Mutations at an antibody interface with a cyanobacterial MazG domain protein

A helical phenylalanine, flanked by light-chain side chains of the starting antibody, marks the site on the target, the NTP pyrophosphohydrolase MazG putative catalytic core domain-containing protein from Cyanophyceae. All structures and effects on binding here are computed, not measured, and reflect how a structure prediction model judges the interface.

Target sequence: MIPASVKPSSWLEKGIQIEKVNSLNLFKLTDELQDRMQELVDKKLSDSLTPKEASELEAIGDLIFIVTYINGQIVSAAQQSQDTETWEQKLDKN

Starting antibody Fv: VH: QVQLVQSGAEVKKPGASVKVSCKASGYTFTTYIMHWVRQAPGQGLEWMGYIYTSAGDTKYAQNFQDRVTMTRDTSISTAYMELSRLRSDDTAVYYCARTYSYLDGLLPIDYWGQGTTVTVSS VL: DIVMSQSPSSLSASVGDRVTITCKSSQSLYYEKYGINLLAWYQQKPGKSPKLLIYWANILESGVPDRFSGSGSGTDFTLTISSLQPEDFATYYCQQYLSSITFGQGTKLEIK

Computed backbone of the complex, before any changes:
């Protein structure tokens, strides 16, 4: 049996917002989700995570993986449609 | 905007200790792991360890386990690396660098401090 | 520890050339749950901090030109610059983050 590798999070509605970065609309975690994640990570580090909380943390991790992957695809698509010289000038100023 | 601003250059004698600071701004300090990486002159990058800035838990590279201490002060969003019993081959640029802590180690370092030059000479 | 080996240690190339840098790990970097490889590429210009180019072996960081690409899986990985530009003079490092962190020894790219 192939296990499910990625599951929807109950945080999908409240945990994700859109932010404009260099003319691209990218997904970002809300402060509410970041606060909850901080709480769960702290519990994991102190070995006090309940089984339900462990499942919640795993589902949040899956959501963040999806968001990160999608943002990567958005960035890749935008760079293919733009002049690479322009992007190089921005990169060099980092 | 994200910044990691490190303390200034240090000149030390063999046997001394050095403590380098790294002040974060422009993001929530406790949502990122802070790494320390060094680079000797003309050499590559060497990972020294990291600290979970939220809880203070650390992991050190084996080569530094007995000489390095990493700490942080969340009230001023600052991480510290202290290296003791310095030798001449500890001469290097020391970088702090961050990784998002909530993806369980699946993301790389995405931002580096400017580096702190530590020179160890007699 | 996972050992990272880069090849070549240095190279010299002309503007417009296609450049390939390889990186081999002593263990697979494949993370099965998400089907990704925990391998990143960094660029470091003289006197500057390293800068992230690519993560998960093949995903470009925001702001990185698409002449940079990453490929490979498991133990063998490649960074490609499809048309070399003068500003690409730098040292390039691969890095694994599956278990602790280790870097390749670096590849110094010189441009005429």
């Amino acid at each position: 049996m192939i296990p499910a590798s990625v599951k929807p999070s109950s945080w999908l509605e409240k945990g994700i917002q859109i932010e404009k970065v260099n003319s691209l609309n990218l997904f970002k975690l809300t402060d509410e989700l970041q606060d909850r994640m901080q709480e769960l990570v702290d519990k994991k580090l102190s070995d006090s995570l309940t089984p339900k909380e462990a499942s919640e943390l795993e589902a949040i991790g899956d959501l963040i993986f999806i968001v990160t992957y999608i943002n990567g695809q958005i960035v890749s698509a935008a760079q293919q449609s733009q002049d690479t010289e322009t992007w190089e000038q921005k990169l060099d100023k980092n | 905007q994200v910044q990691l601003v490190q303390s200034g250059a240090e000149v030390k004698k063999p046997g001394a200790s050095v403590k380098v600071s790294c002040k974060a701004s422009g993001y929530t300090f406790t949502t990122y792991i802070m790494h320390w990486v060094r680079q000797a002159p003309g050499q590559g990058l060497e990972w020294m360890g990291y600290i979970y800035t939220s809880a203070g838990d650390t992991k050190y590279a084996q080569n530094f386990q007995d000489r390095v201490t990493m700490t942080r002060d969340t009230s001023i969003s600052t991480a510290y690396m202290e290296l003791s019993r310095l030798r001449s081959d500890d001469t290097a640029v020391y970088y702090c660098a961050r990784t998002y802590s909530y993806l369980d180690g699946l993301l790389p370092i995405d931002y580096w401090g400017q580096g702190t030059t530590v020179t160890v000479s007699s | 520890d996972i050992v990272m080996s880069q090849s070549p240690s240095s190279l010299s190339a002309s503007v417009g050339d296609r450049v390939t840098i390889t990186c081999k790990s002593s263990q697979s970097l494949y993370y099965e749950k998400y089907g990704i490889n925990l391998l990143a590429w960094y660029q470091q210009k003289p006197g500057k901090s390293p800068k992230l180019l690519i993560y998960w072996a093949n995903i470009l960081e925001s702001g990185v030109p698409d002449r940079f690409s990453g490929s490979g899986s498991g133990t063998d990985f490649t960074l490609t610059i499809s048309s070399l530009q003068p500003e690409d003079f730098a040292t390039y490092y691969c890095q694994q983050y599956l278990s602790s962190i280790t870097f390749g020894q670096g590849t110094k790219l010189e441009i005429k």

Numbering is sequential along each chain, not by an antibody scheme. Antibody residues carry VH or VL, and unprefixed residues belong to the target. Each candidate is built on and compared with the baseline, the best design so far.

VH D104E, in CDR-H3, leaves predicted affinity about level. The aspartate forms a salt bridge with target K44, whereas the longer glutamate has no stable partner. The pose shifts, bringing VH S54 against Q38 and VH D57 against L45, which may offset the loss. The starting design remains the baseline.

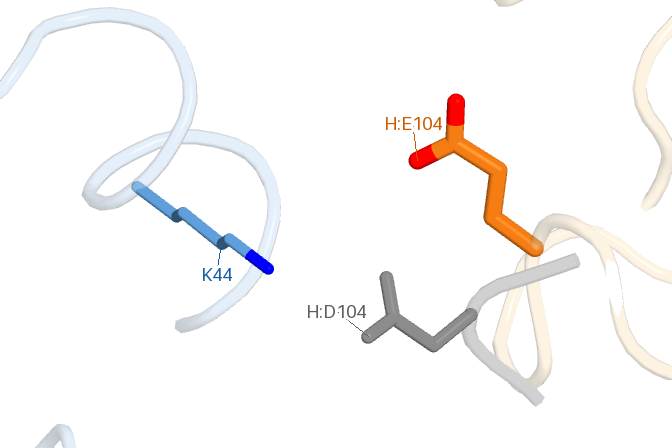
VH D104E beside target K44, with the old side chain gray, the new one orange and target residues blue. These views use one predicted model apiece and draw its polar contacts as dashes; the text goes by what most predictions agree on, which may be fewer bonds.

VH Y100W, in the same loop, performs much like the baseline in silico and is not kept. The larger ring still meets target L29 but trades M37 for I64, while VH Y102 loses V41 and VL Y55 loses T68. Extra bulk appears to redistribute the packing without improving it.

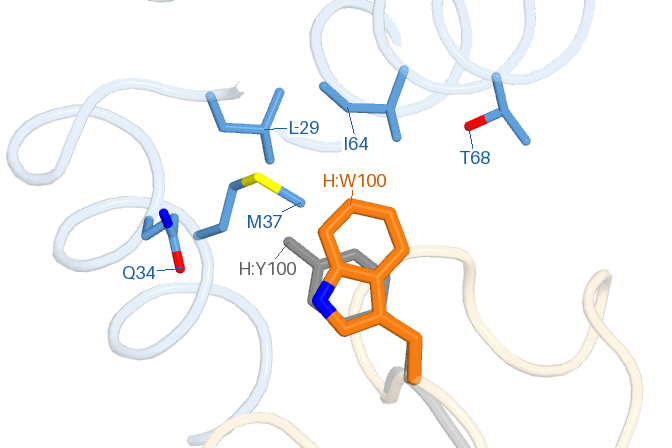
VH Y100W among target L29, Q34, M37, I64 and T68.

With VH S54Q + VH L107N, predicted affinity decreases sharply, and the pair is dropped. In the baseline, the CDR-H2 serine hydrogen-bonds to target D42 and the CDR-H3 leucine grazes T68. The candidate cannot be placed reliably on the target. Crowding by glutamine and loss of the leucine's hydrophobic support are both possible, but neither is isolated.

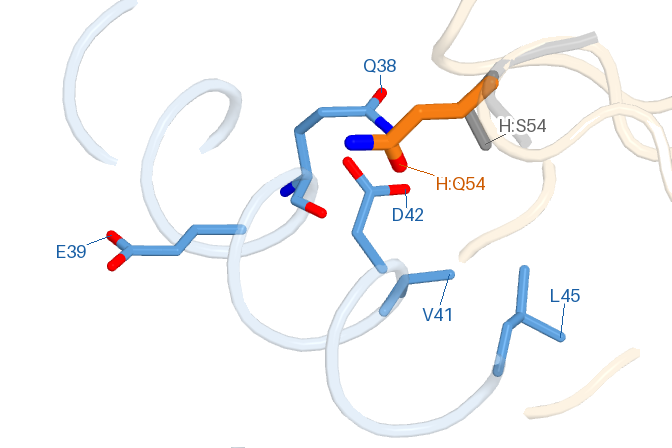
VH S54Q laid onto the earlier pose, near target Q38, E39, V41, D42 and L45.

VH T31W + VH Y102W outperforms the baseline in silico by a wide margin and replaces it. In CDR-H1, threonine only brushes target Q34 and Q38, while tryptophan lies against both, reaches D31 and hydrogen-bonds to D35. In CDR-H3, the tyrosine's packing with M37, Q38 and V41 and its hydrogen bonding to Q38 give way to tryptophan contacts with G61 and I64. Broader coverage of the helices may explain the gain, though this candidate cannot apportion it.

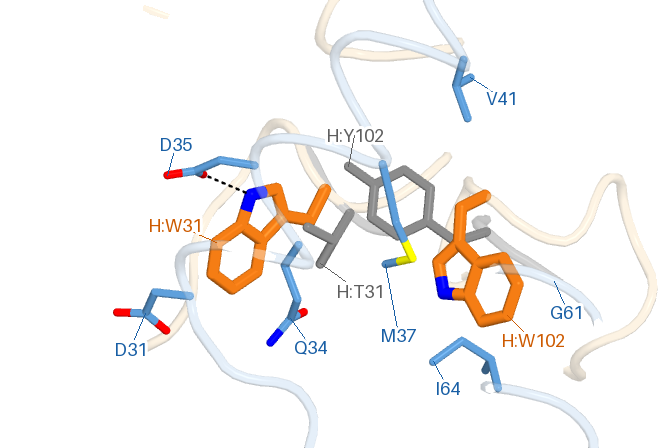
VH T31W + VH Y102W with target D31, Q34, D35, M37, V41, G61 and I64.

VH L106G increases predicted affinity and is carried forward. Neither residue at this CDR-H3 position holds a contact with the target, but nearby VH L103 now rests against V41. The benefit is probably indirect, with glycine perhaps letting the loop settle more favorably.

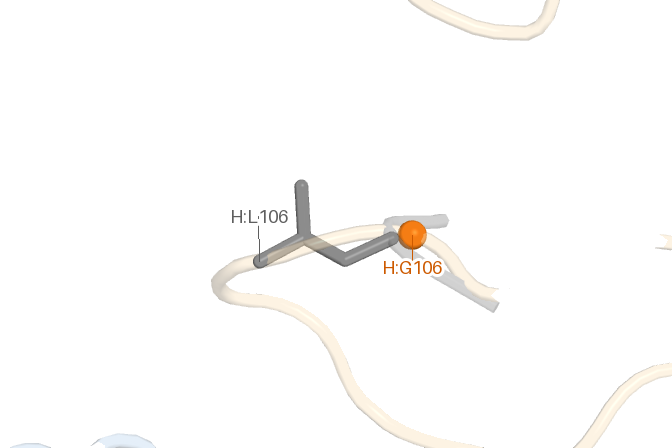
VH L106G, with no target residue close enough to draw.

VH Y100W + VH W102V underperforms in silico and is set aside. VH W100 retains the tyrosine's contacts and adds target I64. VH V102 keeps I64 and meets M37, but gives up G61 and F65. Valine may be too short to span this patch, although the pairing leaves the cause uncertain.

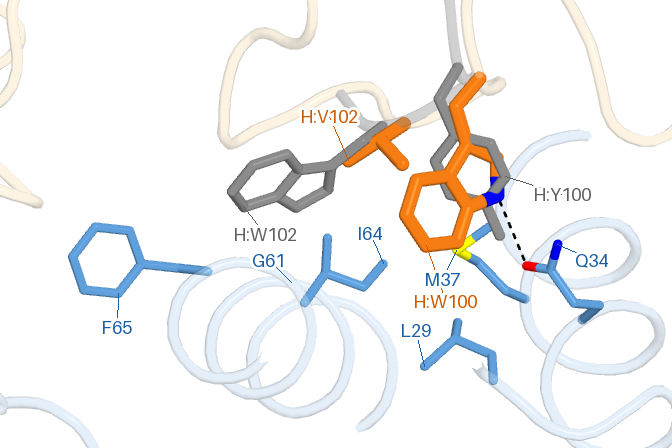
VH Y100W + VH W102V with target L29, Q34, M37, G61, I64 and F65.

For VL L60N + VL S62T, in CDR-L2, predicted affinity holds steady and the baseline stands. Leucine and asparagine both merely skim target V75. Threonine exchanges the serine's hydrogen bond to N22 for glancing contacts, and VH Y100 loses L29, suggesting that neither interaction is decisive.

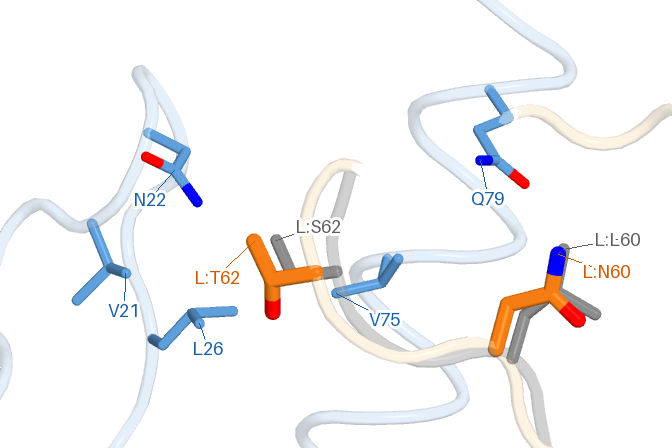
VL L60N + VL S62T near target V21, N22, L26, V75 and Q79.

VH S101I + VL I59M increases predicted affinity and becomes the baseline. In CDR-H3, isoleucine replaces a hydrogen bond to target Q38 with packing against M37, Q38 and V41, while VH T30 and VH S54 gain hydrogen bonds to Q38. In CDR-L2, methionine settles on Y69 and G72, where isoleucine only grazes G72 and Q73. The added nonpolar contact plausibly outweighs the loss of VH Y100 packing with L29 and VL I36 with F65, but the credit belongs to the pair.

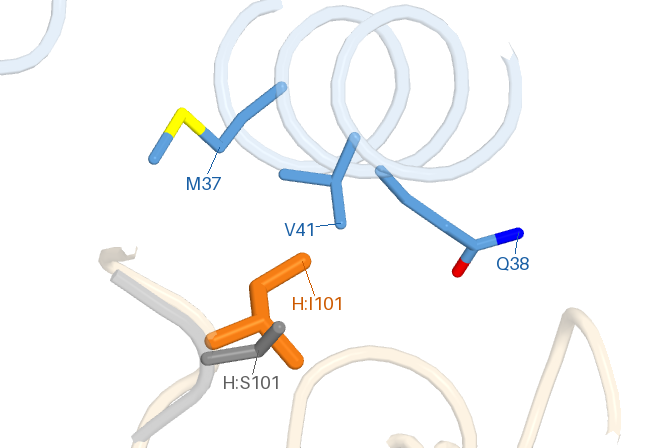
VH S101I beside target M37, Q38 and V41.

VH W31Y + VL M59L roughly ties in silico and is not adopted. Tyrosine no longer covers target D31 or Q38, but lies against Q34 and D35 and preserves the D35 hydrogen bond. Leucine makes only faint contact with G72 and Q73. Another aromatic hydrogen-bond donor thus seems adequate in CDR-H1, and the methionine's packing looks dispensable.

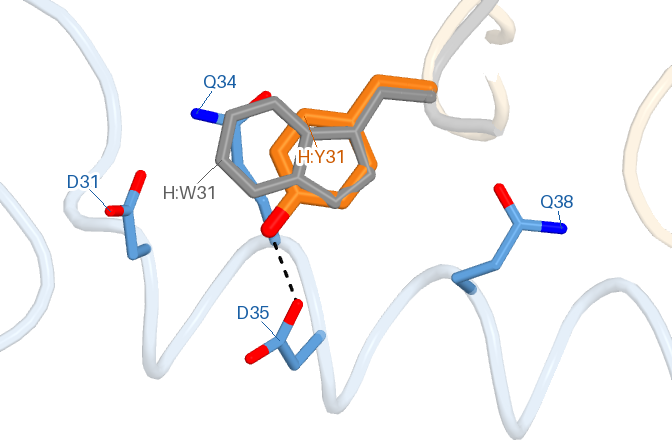
VH W31Y with target D31, Q34, D35 and Q38.

VH Y52R + VL L60F underperforms severely in silico and is discarded. Arginine in CDR-H2 meets target L45 as tyrosine does, phenylalanine in CDR-L2 packs against Q79, and VL I36 regains F65. These contacts do not explain the decline. A charged group may suit the L45 surface poorly, but that is untested on its own.

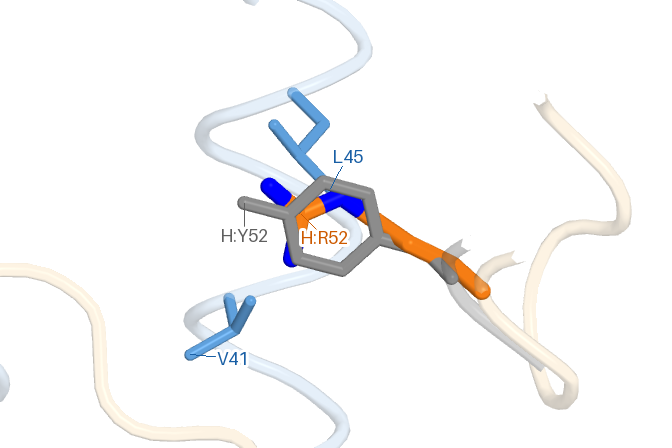
VH Y52R near target V41 and L45.

The reversion VH W102Y leaves predicted affinity essentially unchanged, so tryptophan stays. Tyrosine holds target M37, G61 and I64 and exchanges F65 for L57. Elsewhere, VL I36 picks up F65, VH L107 gains T68 and VH L103 loses V41. Either ring appears to serve, hinting that VH T31W supplies much of the earlier paired gain.

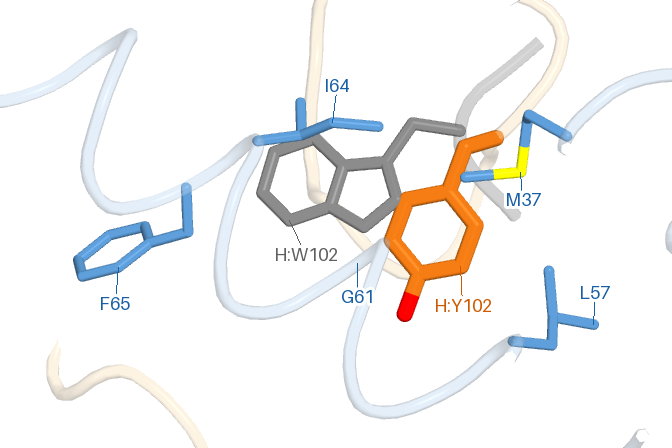
VH W102Y among target M37, L57, G61, I64 and F65.

VH Y100L is about neutral in silico and is not retained. The tyrosine's packing and hydrogen bond with target Q34 dwindle to light contact with L29 and Q34, while VL I36 returns to F65. That hydrogen bond appears to contribute little.

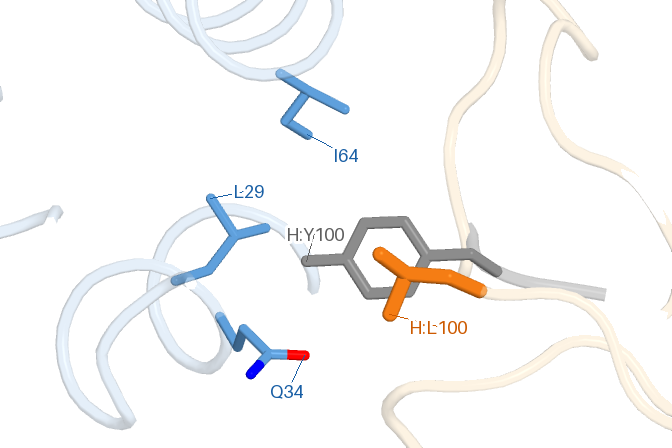
VH Y100L near target L29, Q34 and I64.

With VH W31N + VL Y34I, predicted affinity decreases steeply, and the baseline is kept. The pair removes the tryptophan spanning target D31 to Q38 and a CDR-L1 tyrosine that lies against D62 and F65, hydrogen-bonding to the side chain and backbone of D62. No dependable pose emerges. Losing aromatic support on both chains is a plausible cause, with each mutation's share unknown.

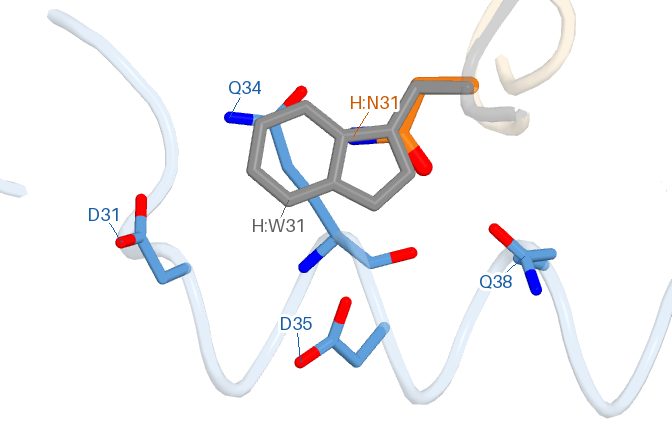
VH W31N laid onto the earlier pose, beside target D31, Q34, D35 and Q38.

VH A55S + VH Y100F makes no appreciable difference to predicted affinity and is left out. Serine, like alanine, sits at the fringe of target D42 and L45. Phenylalanine cannot hydrogen-bond to Q34 but packs with L29, Q34 and M37, and VL Y34 gains a hydrogen bond to the G61 backbone. The VH Y100 hydroxyl again seems optional.

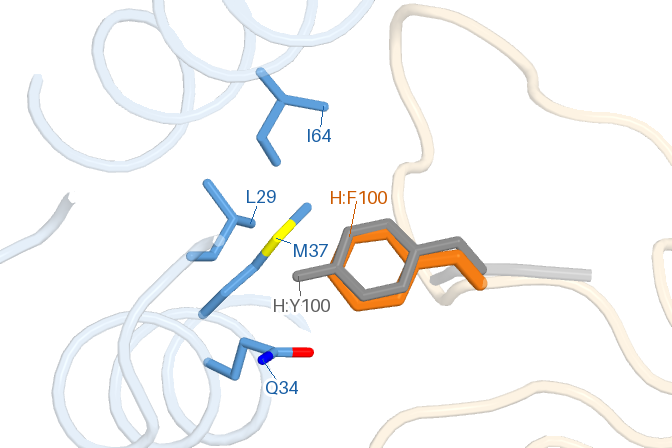
VH Y100F with target L29, Q34, M37 and I64.

VH D104E + VL E61D performs on a par with the baseline in silico and does not replace it. VH D104 by now only skirts target K44 and E58, and glutamate finds no lasting contact. Either acid at VL 61 just reaches V75. Both swaps conserve charge and apparently have little to disturb.

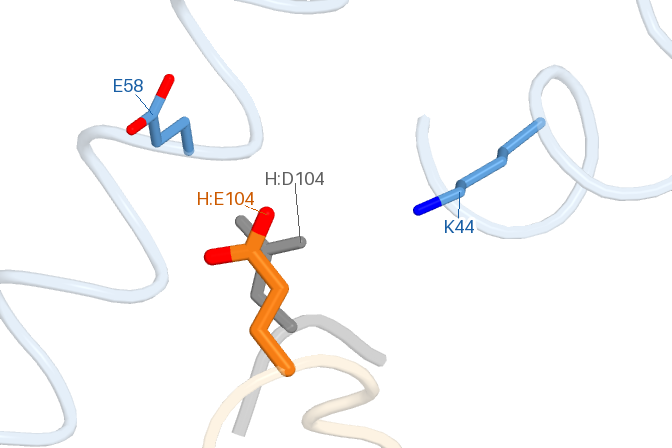
VH D104E near target K44 and E58.

After VL S62H, predicted affinity is much the same, and serine remains. Histidine gives up the hydrogen bond to target N22 and leans on V21 and V75, seemingly an even exchange of polar contact for packing.

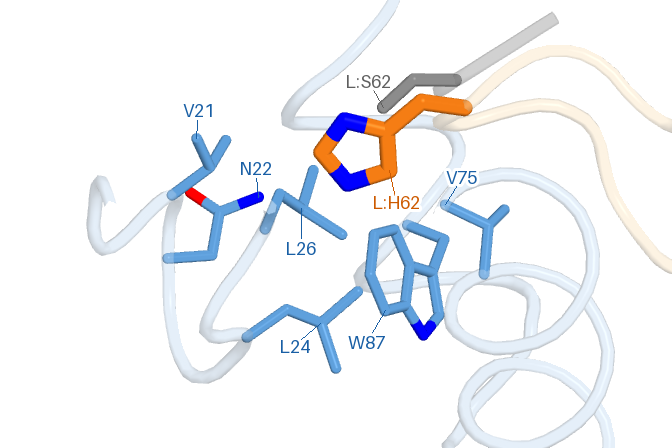
VL S62H among target V21, N22, L24, L26, V75 and W87.

VH W31Q decreases predicted affinity and is rejected. Glutamine keeps target Q34 but loses the packing with D31 and Q38 and the hydrogen bond to D35. VH Y100 also stops packing against Q34, although VL I36 regains F65. This single mutation suggests that a flexible amide cannot replace a broad, rigid ring on this helix.

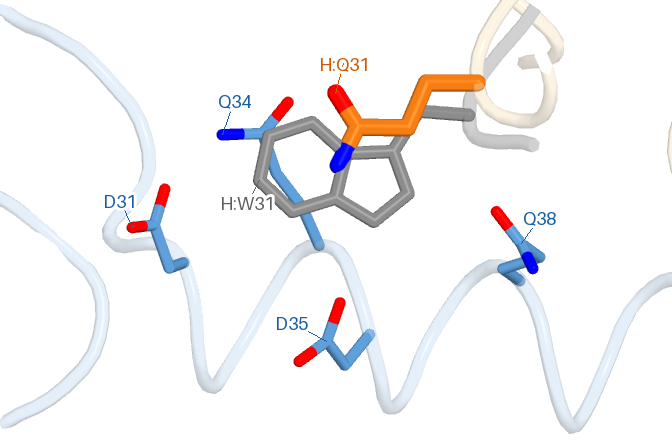
VH W31Q beside target D31, Q34, D35 and Q38.

The best design overall carries VH T31W + VH S101I + VH Y102W + VH L106G + VL I59M. It far outperforms the start in silico, and its interface is predicted with confidence.

Final sequence: VH: QVQLVQSGAEVKKPGASVKVSCKASGYTFTWYIMHWVRQAPGQGLEWMGYIYTSAGDTKYAQNFQDRVTMTRDTSISTAYMELSRLRSDDTAVYYCARTYIWLDGGLPIDYWGQGTTVTVSS VL: DIVMSQSPSSLSASVGDRVTITCKSSQSLYYEKYGINLLAWYQQKPGKSPKLLIYWANMLESGVPDRFSGSGSGTDFTLTISSLQPEDFATYYCQQYLSSITFGQGTKLEIK

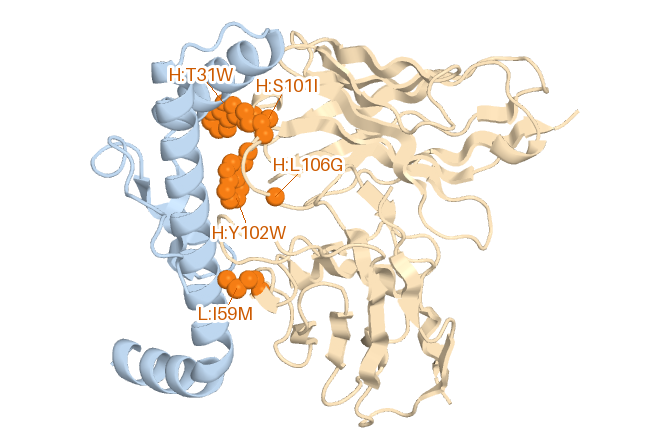
The whole final complex, with the target pale blue, the binder pale orange and side chains that differ from the start as orange spheres.

Against this target, the predictions favor an aromatic hydrogen-bond donor, tryptophan or tyrosine, at VH 31 facing Q34 and D35. In CDR-H3 they favor either of those rings at VH 102 over G61 and I64, and glycine at VH 106. Isoleucine at VH 101 against M37 and V41 is favored together with methionine at VL 59, where leucine also appears tolerated. Around these, VH T30 and VH S54 hydrogen-bond to Q38, VL Y34 and VL W56 flank F65, and VL K33 pairs with E58 and D62, though none is tested alone. VH 100, VH 104 and VL 62 accept substitutions without gain.

The predictions argue against glutamine at VH 31. They also disfavor VH S54Q + VH L107N, VH Y52R + VL L60F, VH W31N + VL Y34I and, less strongly, VH Y100W + VH W102V. Although those effects belong to pairs, the cautious reading is to keep VH 54 small and to preserve the rings at VH 31, VH 52, VH 102 and VL 34.